# Substitutions in a nanobody against a Poribacteria HTH luxR-type domain-containing protein

Target, an HTH luxR-type domain-containing protein from Poribacteria bacterium: MPKRVSAKQLLTACRMSFDGKSNREIANALDFSETTVSNWRKLDIWQEFEAELIDAYKQKVLNLESVTPS

Starting nanobody, numbered sequentially along the chain: QVQLQESGGGLVQAGGSLRLTCALSERDEDLDVLGWFRQPPGKEREFVASLYWSTRITHYTDSVKGRFTISRDNAENTLYLQMNSLKTEDTAVYYCAATASVNFRDPGEIDYWGQGTQVTVSS

The two are predicted to dock like this:
Amino acid sequence: MPKRVSAKQLLTACRMSFDGKSNREIANALDFSETTVSNWRKLDIWQEFEAELIDAYKQKVLNLESVTPS
Amino acid sequence: QVQLQESGGGLVQAGGSLRLTCALSERDEDLDVLGWFRQPPGKEREFVASLYWSTRITHYTDSVKGRFTISRDNAENTLYLQMNSLKTEDTAVYYCAATASVNFRDPGEIDYWGQGTQVTVSS
């Protein structure tokens, strides 16, 4: 069998994409083809990872808008 | 090599609760998907619940949604399955499992299995 999809590598690629890296940049960094990265973006789990990253970003922005008196 | 040790199984009446624990001998960051399978008497091993350790994204088989909760304790290197509102059809040997693969639901994609713990739900 060619290979299974690694959960850790997929999450890493998704974080790089969220940070603005291109498919080429991700492929080069993780030593995969651009086609592999493009196929990963189509997986349902990729979209779940993106949703988690978006939610975490929203919480970070909300926390930065909270000012604790010093 | 990681080892998985289940505990918390036993005999319980229908409607009752049990909490299964899976102790991991070490944390392997490449094994990011962990969870539980079960094998009812005379049936094949079936998926119950999974958790992505780093993100805490969870998935459940339909028959346990709302009754079972998977969770983890990063400091204790431990995975849990809280089983509430137990039914006789939940009777099975429960296995802790870990994999590097996103395809946790496929038992053939599992890298490590625990020894199993018996859960028996009496009416």
């Amino acid at each position: 069998m060619p290979k299974r999809v690694s959960a850790k590598q997929l999450l890493t690629a998704c974080r790089m994409s969220f940070d603005g890296k291109s498919n080429r940049e991700i492929a080069n960094a993780l030593d995969f083809s651009e086609t592999t990265v493009s196929n990963w973006r189509k997986l349902d789990i990729w979209q779940e990872f993106e949703a988690e990253l978006i939610d975490a970003y929203k919480q970070k922005v909300l926390n930065l808008e909270s000012v604790t008196p010093s | 090599q990681v080892q998985l040790q289940e505990s918390g199984g036993g005999l319980v009446q229908a409607g009752g609760s049990l909490r299964l624990t899976c102790a991991l001998s070490e944390r392997d960051e490449d094994l990011d998907v962990l969870g539980w399978f079960r094998q009812p008497p005379g049936k094949e091993r079936e998926f119950v619940a999974s958790l992505y350790w780093s993100t805490r994204i969870t998935h459940y088989t339909d028959s346990v949604k709302g009754r079972f909760t998977i969770s983890r304790d990063n400091a204790e290197n431990t995975l849990y399955l809280q089983m509430n509102s137990l039914k006789t059809e939940d009777t099975a040997v429960y296995y802790c499992a870990a994999t590097a693969s996103v395809n946790f639901r496929d038992p053939g994609e599992i890298d490590y299995w625990g020894q199993g713990t018996q859960v028996t739900v009496s009416s």

All structures and binding changes here came from computational prediction, not measurement.

## Y52L + T55W + E109K

In the Y52L + T55W + E109K candidate, the predicted bond with the target was weaker than in the starting design, which remained the template for further substitutions. In CDR2, Tyr52 had packed against target Ala7, Ile45 and Phe49, and Thr55 against Leu11 and Phe49. CDR3 Glu109 had lain against target Arg4, where lysine might be repelled. No reliable pose emerged to test that idea.

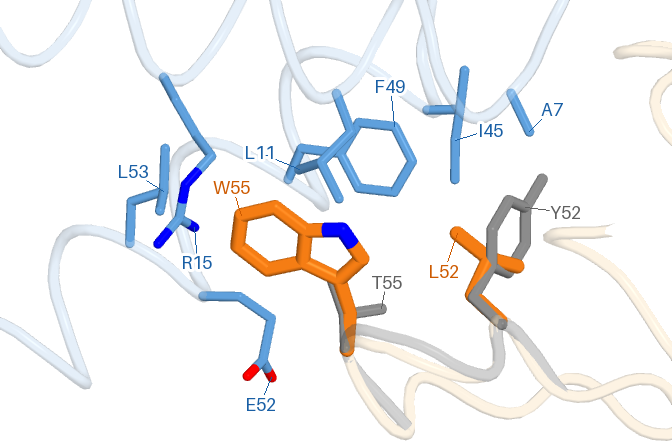
T55W and Y52L overlaid on the earlier pose, with old side chains gray, new ones orange, and target residues including Leu11, Ile45 and Phe49 blue. In every panel, a dashed line is a polar contact in that particular model; some don't hold up in repeat predictions, and the text doesn't count them.

## Y52Q + S54R + S101W

After Y52Q + S54R + S101W, the nanobody was expected to bind more loosely. Glutamine put a polar group in place of the ring facing the target's hydrophobic patch. Bulky residues replaced CDR2 Ser54, which had grazed target Leu11, and CDR3 Ser101, which had rested on target Arg4. The complex was too uncertain to assign blame.

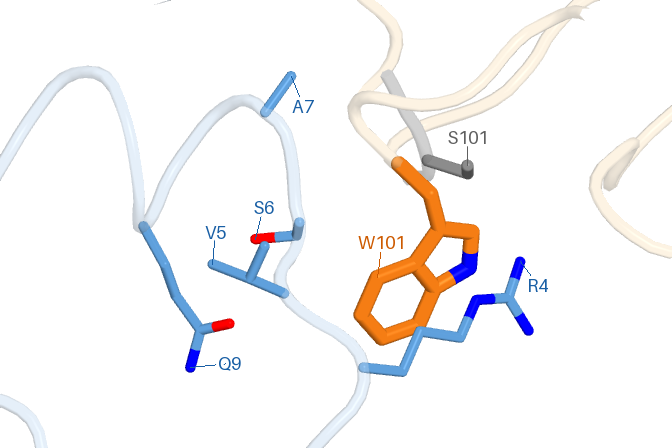
S101W beside target Arg4, Val5, Ser6 and Ala7.

## D30T + S54G + D111G

The computed verdict on D30T + S54G + D111G was unfavorable. It removed the carboxylates of two salt bridges, from CDR1 Asp30 to target Lys8 and from CDR3 Asp111 to target Arg4. Losing both was a plausible cause, although the candidate had no dependable pose.

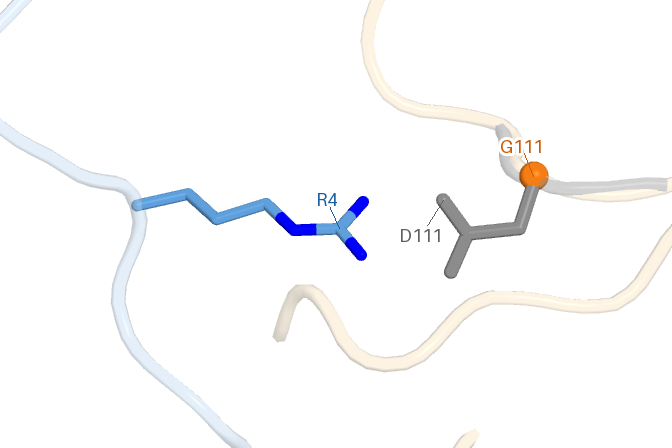
D111G overlaid on the earlier pose, near target Arg4.

## E29D + Y52F + V102I

Once E29D + Y52F + V102I was made, the nanobody was predicted to grip far more tightly, and this candidate became the template. Phe52 kept tyrosine's contacts without its hydroxyl. In CDR3, Ile102 retained valine's backbone hydrogen bond to target Val5 and its packing on Val5 and Ala7, while also reaching Leu10 and Ile45. The shorter Asp29 in CDR1 gave up a salt bridge to target Lys8. Better hydrophobic packing probably outweighed that loss, though no substitution was tested alone.

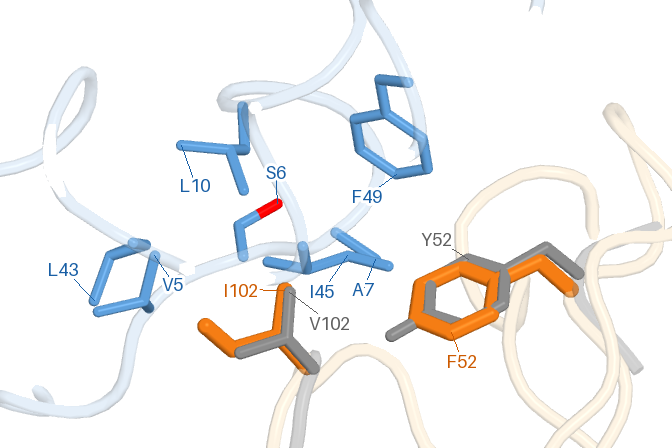
V102I and Y52F with target Val5, Ala7, Leu10, Ile45 and Phe49.

## D32E + F52W

D32E + F52W seemed to leave predicted affinity higher, and both were carried forward. CDR1 Asp32 had only brushed target Ala7, whereas the longer glutamate packed on Ala7 and Leu11. Trp52 kept target Ala7 and Ile45 and traded Phe49 for Leu11. Binder Ile57 took over from Ile102 against target Ile45, and binder Asp30 lost its salt bridge. Fuller coverage of the target's Leu11 may have supplied the gain.

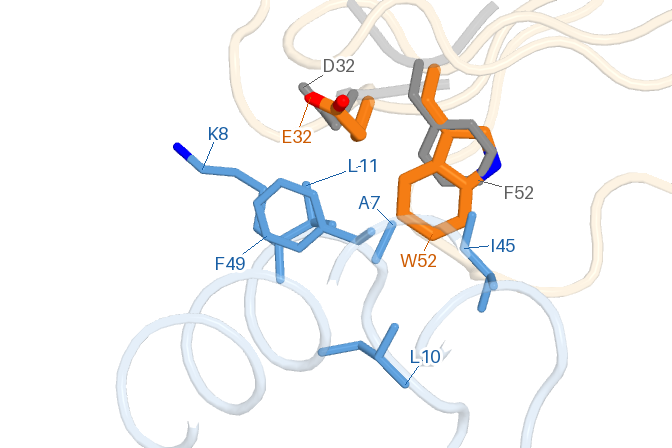
F52W and D32E with target Ala7, Leu11, Ile45 and Phe49.

## S54T + T55L + I57V

With S54T + T55L + I57V, the modelled nanobody held the target less firmly. Thr54 made only glancing contacts, and Leu55 kept threonine's partners. Ile57, also in CDR2, had spanned target Ile45, Glu48, Phe49 and Glu52, but valine reached only the last two. That shorter reach was the likeliest cost, even though binder Trp52 picked up target Phe49.

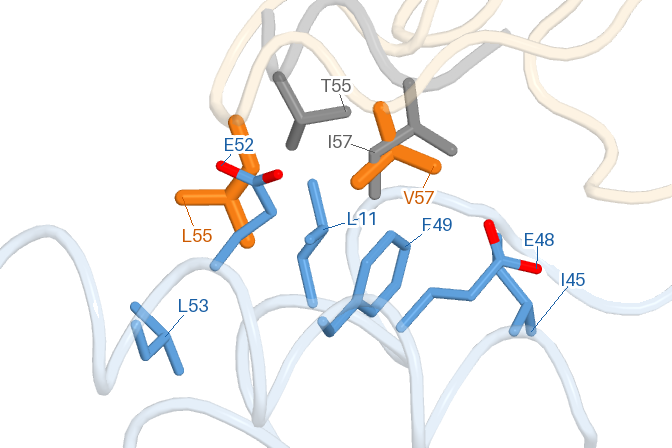
I57V and T55L with target Leu11, Ile45, Glu48, Phe49 and Glu52.

## D30S + V33A + I57P

The predicted bond was far weaker in the D30S + V33A + I57P candidate, which had no credible pose. CDR1 Asp30 and Val33 had made only marginal contact with target Lys8 and Ala7, respectively. Suspicion therefore fell on proline, which replaced the well-packed Ile57 and could have distorted the CDR2 backbone.

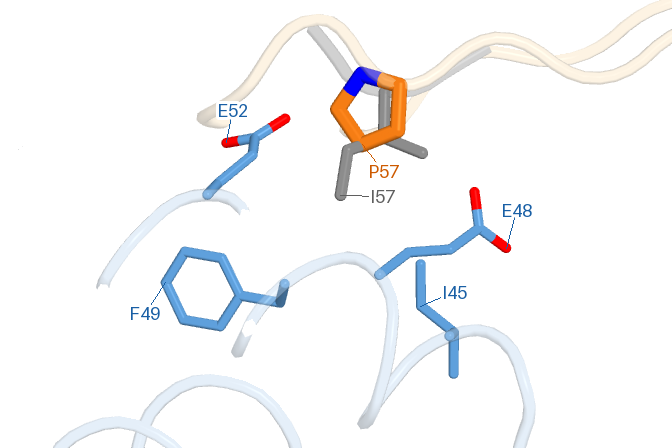
I57P overlaid on the earlier pose, facing target Ile45, Glu48, Phe49 and Glu52.

## T55R + I102A

After T55R + I102A, binding was predicted to loosen. Arg55 kept threonine's packing on target Leu11 and Phe49 and added a salt bridge to Glu52. Ala102 preserved the backbone hydrogen bond to target Val5 but no longer reached Ala7 or Leu10. The new charge pair apparently did not repay the lost packing, and may have brought costs of its own.

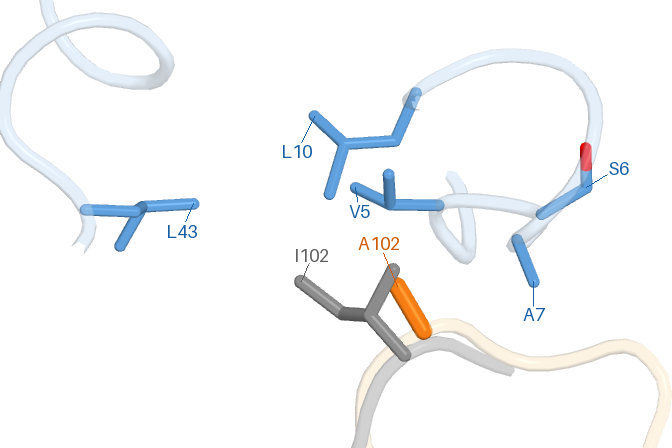
I102A with target Val5, Ala7 and Leu10.

## I57E + H59P

I57E + H59P was computed to be strongly detrimental. Glu57 lost isoleucine's packing on target Phe49 and put a negative charge near target Glu48 and Glu52. In CDR2, His59 had packed on and hydrogen-bonded to target Glu48, whereas proline made no lasting contact. Binder Arg56 gained a salt bridge and other contacts with target Glu52, but repulsion and the lost hydrogen bond presumably dominated.

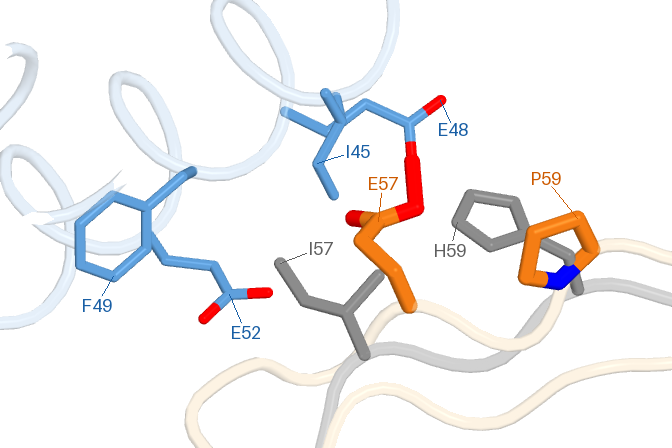
I57E and H59P facing target Ile45, Glu48, Phe49 and Glu52.

## A100I + S101G

Once A100I + S101G was in place, the predicted grip was about as tight as the template's, and the template was kept. CDR3 residue 100 hydrogen-bonded to target Ala7 through the backbone either way, and the larger side chain added no contact. Gly101 merely skimmed target Arg4 through Ala7. Binder Glu109 exchanged packing on target Arg4 for a salt bridge, while binder Ile102 lost its hydrogen bond to target Val5. These shifts may have cancelled out.

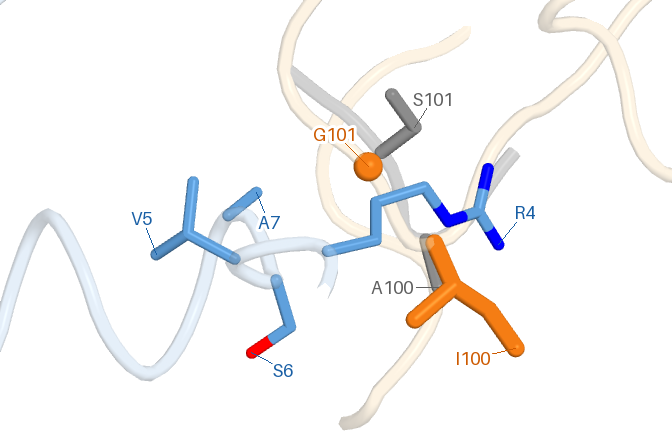
A100I and S101G along target Arg4, Val5, Ser6 and Ala7.

## T55R + S101G

T55R + S101G appeared to lower predicted affinity. Arg55 again paired with target Glu52, but this time ceded target Phe49 to binder Trp52. Gly101 lacked serine's packing on target Arg4, binder Glu109 lost its hold on that arginine, and binder Ile102 lost its backbone hydrogen bond. Since glycine had been tolerated alongside A100I and both Arg55 candidates fell short, arginine was suspect, though the loosened CDR3 could also have been responsible.

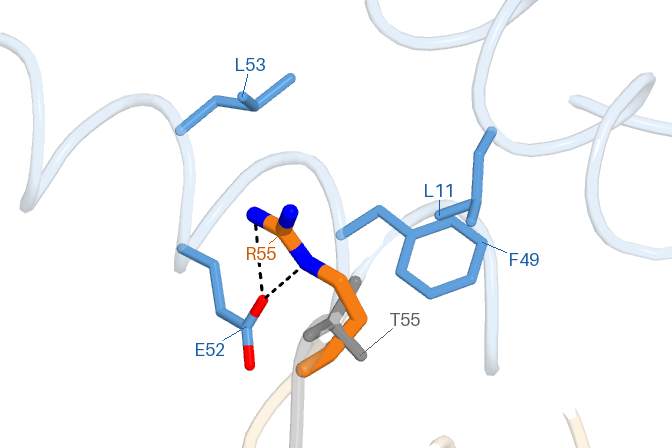
T55R with target Leu11, Phe49 and Glu52.

## S101P + E109L

With S101P + E109L, the nanobody was predicted to hold on much less firmly, and its placement became unreliable. Both original residues had packed on target Arg4, and Glu109 had also made a hydrogen bond to it involving the backbone. Proline may have bent CDR3 unfavorably, while leucine removed a charge complementary to the arginine.

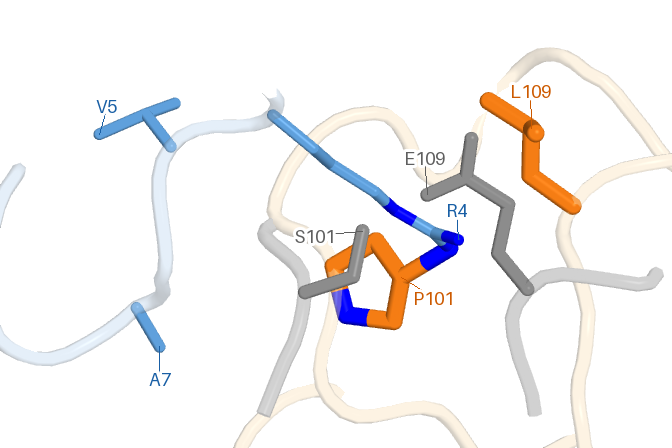
S101P and E109L near target Arg4, Val5 and Ala7.

## E32Q + I57P + D111E

In the E32Q + I57P + D111E candidate, the computed bond was far weaker. Two changes were conservative: neutralizing Glu32, which had packed on target Ala7 and Leu11, and lengthening Asp111, a salt-bridge partner of target Arg4. As in the earlier Pro57 candidate, no trustworthy pose was found, which strengthened the case against proline there.

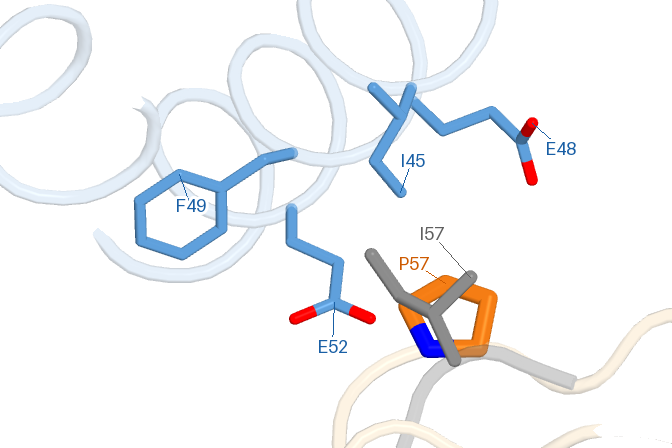
I57P superimposed on the earlier pose, beside target Ile45, Glu48, Phe49 and Glu52.

## S54R + I102Q

After S54R + I102Q, much looser binding was expected. Glutamine brought a polar amide to where Ile102 had packed on target Val5, Ala7 and Leu10, probably a poor match. However, Arg54, replacing a serine at the edge of target Leu11, had now appeared in two candidates without a convincing pose, so either could have been at fault.

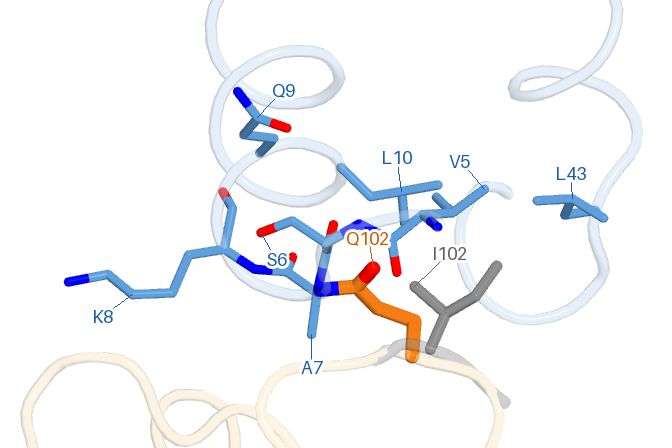
I102Q overlaid on the earlier pose, with target Val5, Ala7 and Leu10.

## I57F + I102G

The prediction for I57F + I102G was strongly unfavorable. Phe57 contacted target Glu48, Phe49 and Glu52 but, despite its size, missed Ile45. Gly102 kept the backbone hydrogen bond to target Val5 and lost all of isoleucine's packing, and binder Glu109 let go of target Arg4. Backbone pairing seemed insufficient without a side chain to cover the neighboring hydrophobic surface.

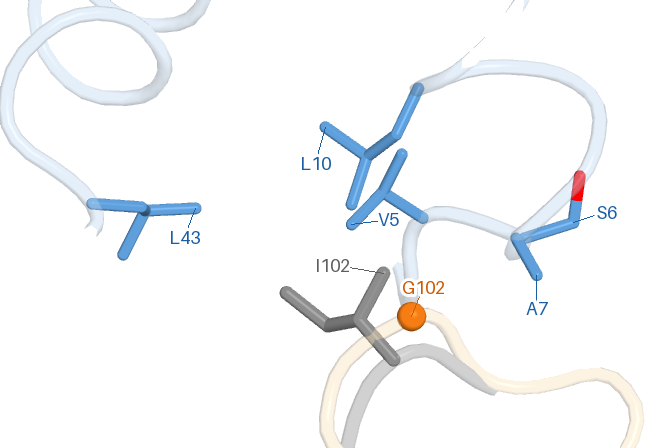
I102G with target Val5, Ala7 and Leu10.

## V33W + I57R

Once V33W + I57R was introduced, the modelled grip was far looser than the template's. Arginine might have complemented target Glu48 and Glu52, but was less suited than isoleucine to covering Ile45 and Phe49. Tryptophan added considerable bulk where Val33 had scarcely met target Ala7. With no settled pose, the cause stayed unresolved.

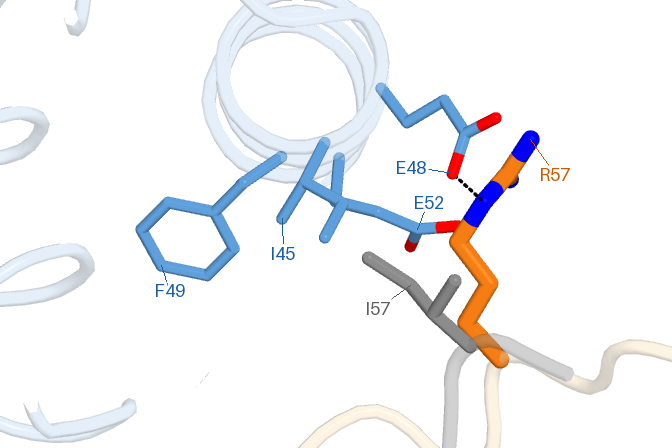
I57R facing target Ile45, Glu48, Phe49 and Glu52.

## E32W + T55N + H59K

E32W + T55N + H59K seemed to leave predicted affinity much lower. Trp32 added target Lys8 to glutamate's contacts, and Lys59 replaced histidine's hydrogen bond and packing on target Glu48 with a salt bridge. Asn55 made no persistent contact, abandoning target Leu11 and Phe49. That loss was the clearest defect, although the contacts did not fully explain so large a drop.

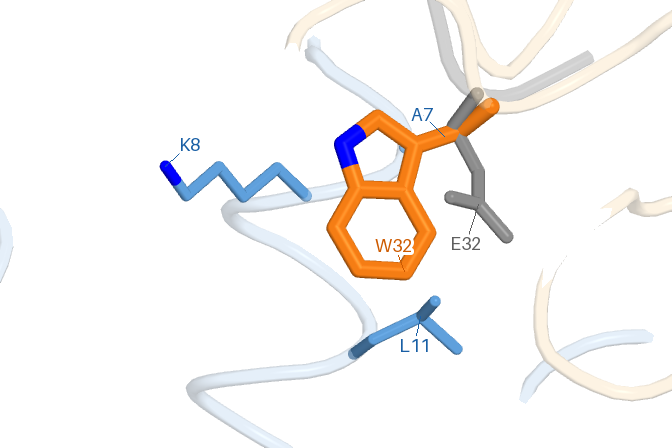
E32W with target Ala7, Lys8 and Leu11.

## W52F + S101K

With W52F + S101K, the nanobody was predicted to hold the target more firmly, and both substitutions were kept. Phe52 retained target Leu11 and Ile45 but released Ala7, while Lys101 only grazed target Arg4 and Ala7. Binder Ile102 lost its contacts with target Val5 and Leu10. The gains lay elsewhere: binder Asp30 recovered its salt bridge to target Lys8, and binder Arg56 packed on target Glu52 and formed a backbone hydrogen bond. The benefit may thus have come from a reseating of the loops, attributable to neither substitution alone.

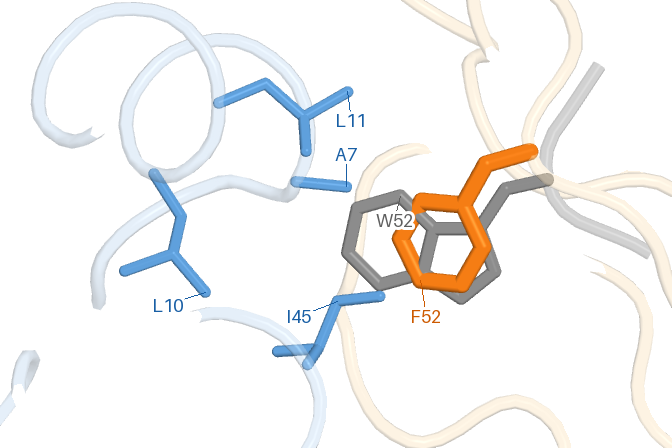
W52F with target Ala7, Leu10, Leu11 and Ile45.

## The best design and what the target favored

This last candidate was the best overall, carrying E29D + D32E + Y52F + S101K + V102I relative to the start. Its interface was modelled with confidence, and its predicted binding was far stronger than the starting design's.

Final sequence: QVQLQESGGGLVQAGGSLRLTCALSERDDDLEVLGWFRQPPGKEREFVASLFWSTRITHYTDSVKGRFTISRDNAENTLYLQMNSLKTEDTAVYYCAATAKINFRDPGEIDYWGQGTQVTVSS

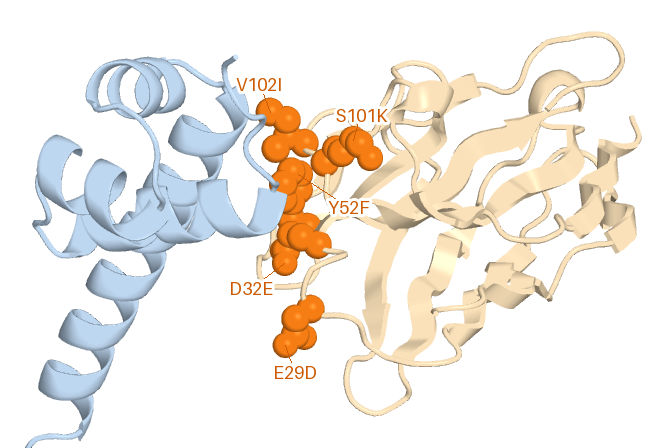
The final complex, with the target pale blue, the binder pale orange and side chains differing from the start as orange spheres.

The predictions favored close coverage of the target's helical patch of Ala7, Leu11, Ile45 and Phe49. On the binder, that meant phenylalanine or tryptophan at 52, threonine at 55, isoleucine at 57 and 102, and the reach of glutamate at 32. Residue 100 bonded to target Ala7 through its backbone, so its side chain seemed to matter less.

Around that patch, the preferred design matched the target's charges. Binder Asp30 and Glu109 paired with target Lys8 and Arg4, binder Arg56 paired with target Asp55, and binder His59 hydrogen-bonded to target Glu48.

Because substitutions always came in groups, the cautions were inferences. The predictions disfavored small or polar residues at binder position 102, proline at 57, 59 or 101, negative charge facing target Glu48 and Glu52, and new salt bridges gained at the expense of hydrophobic packing.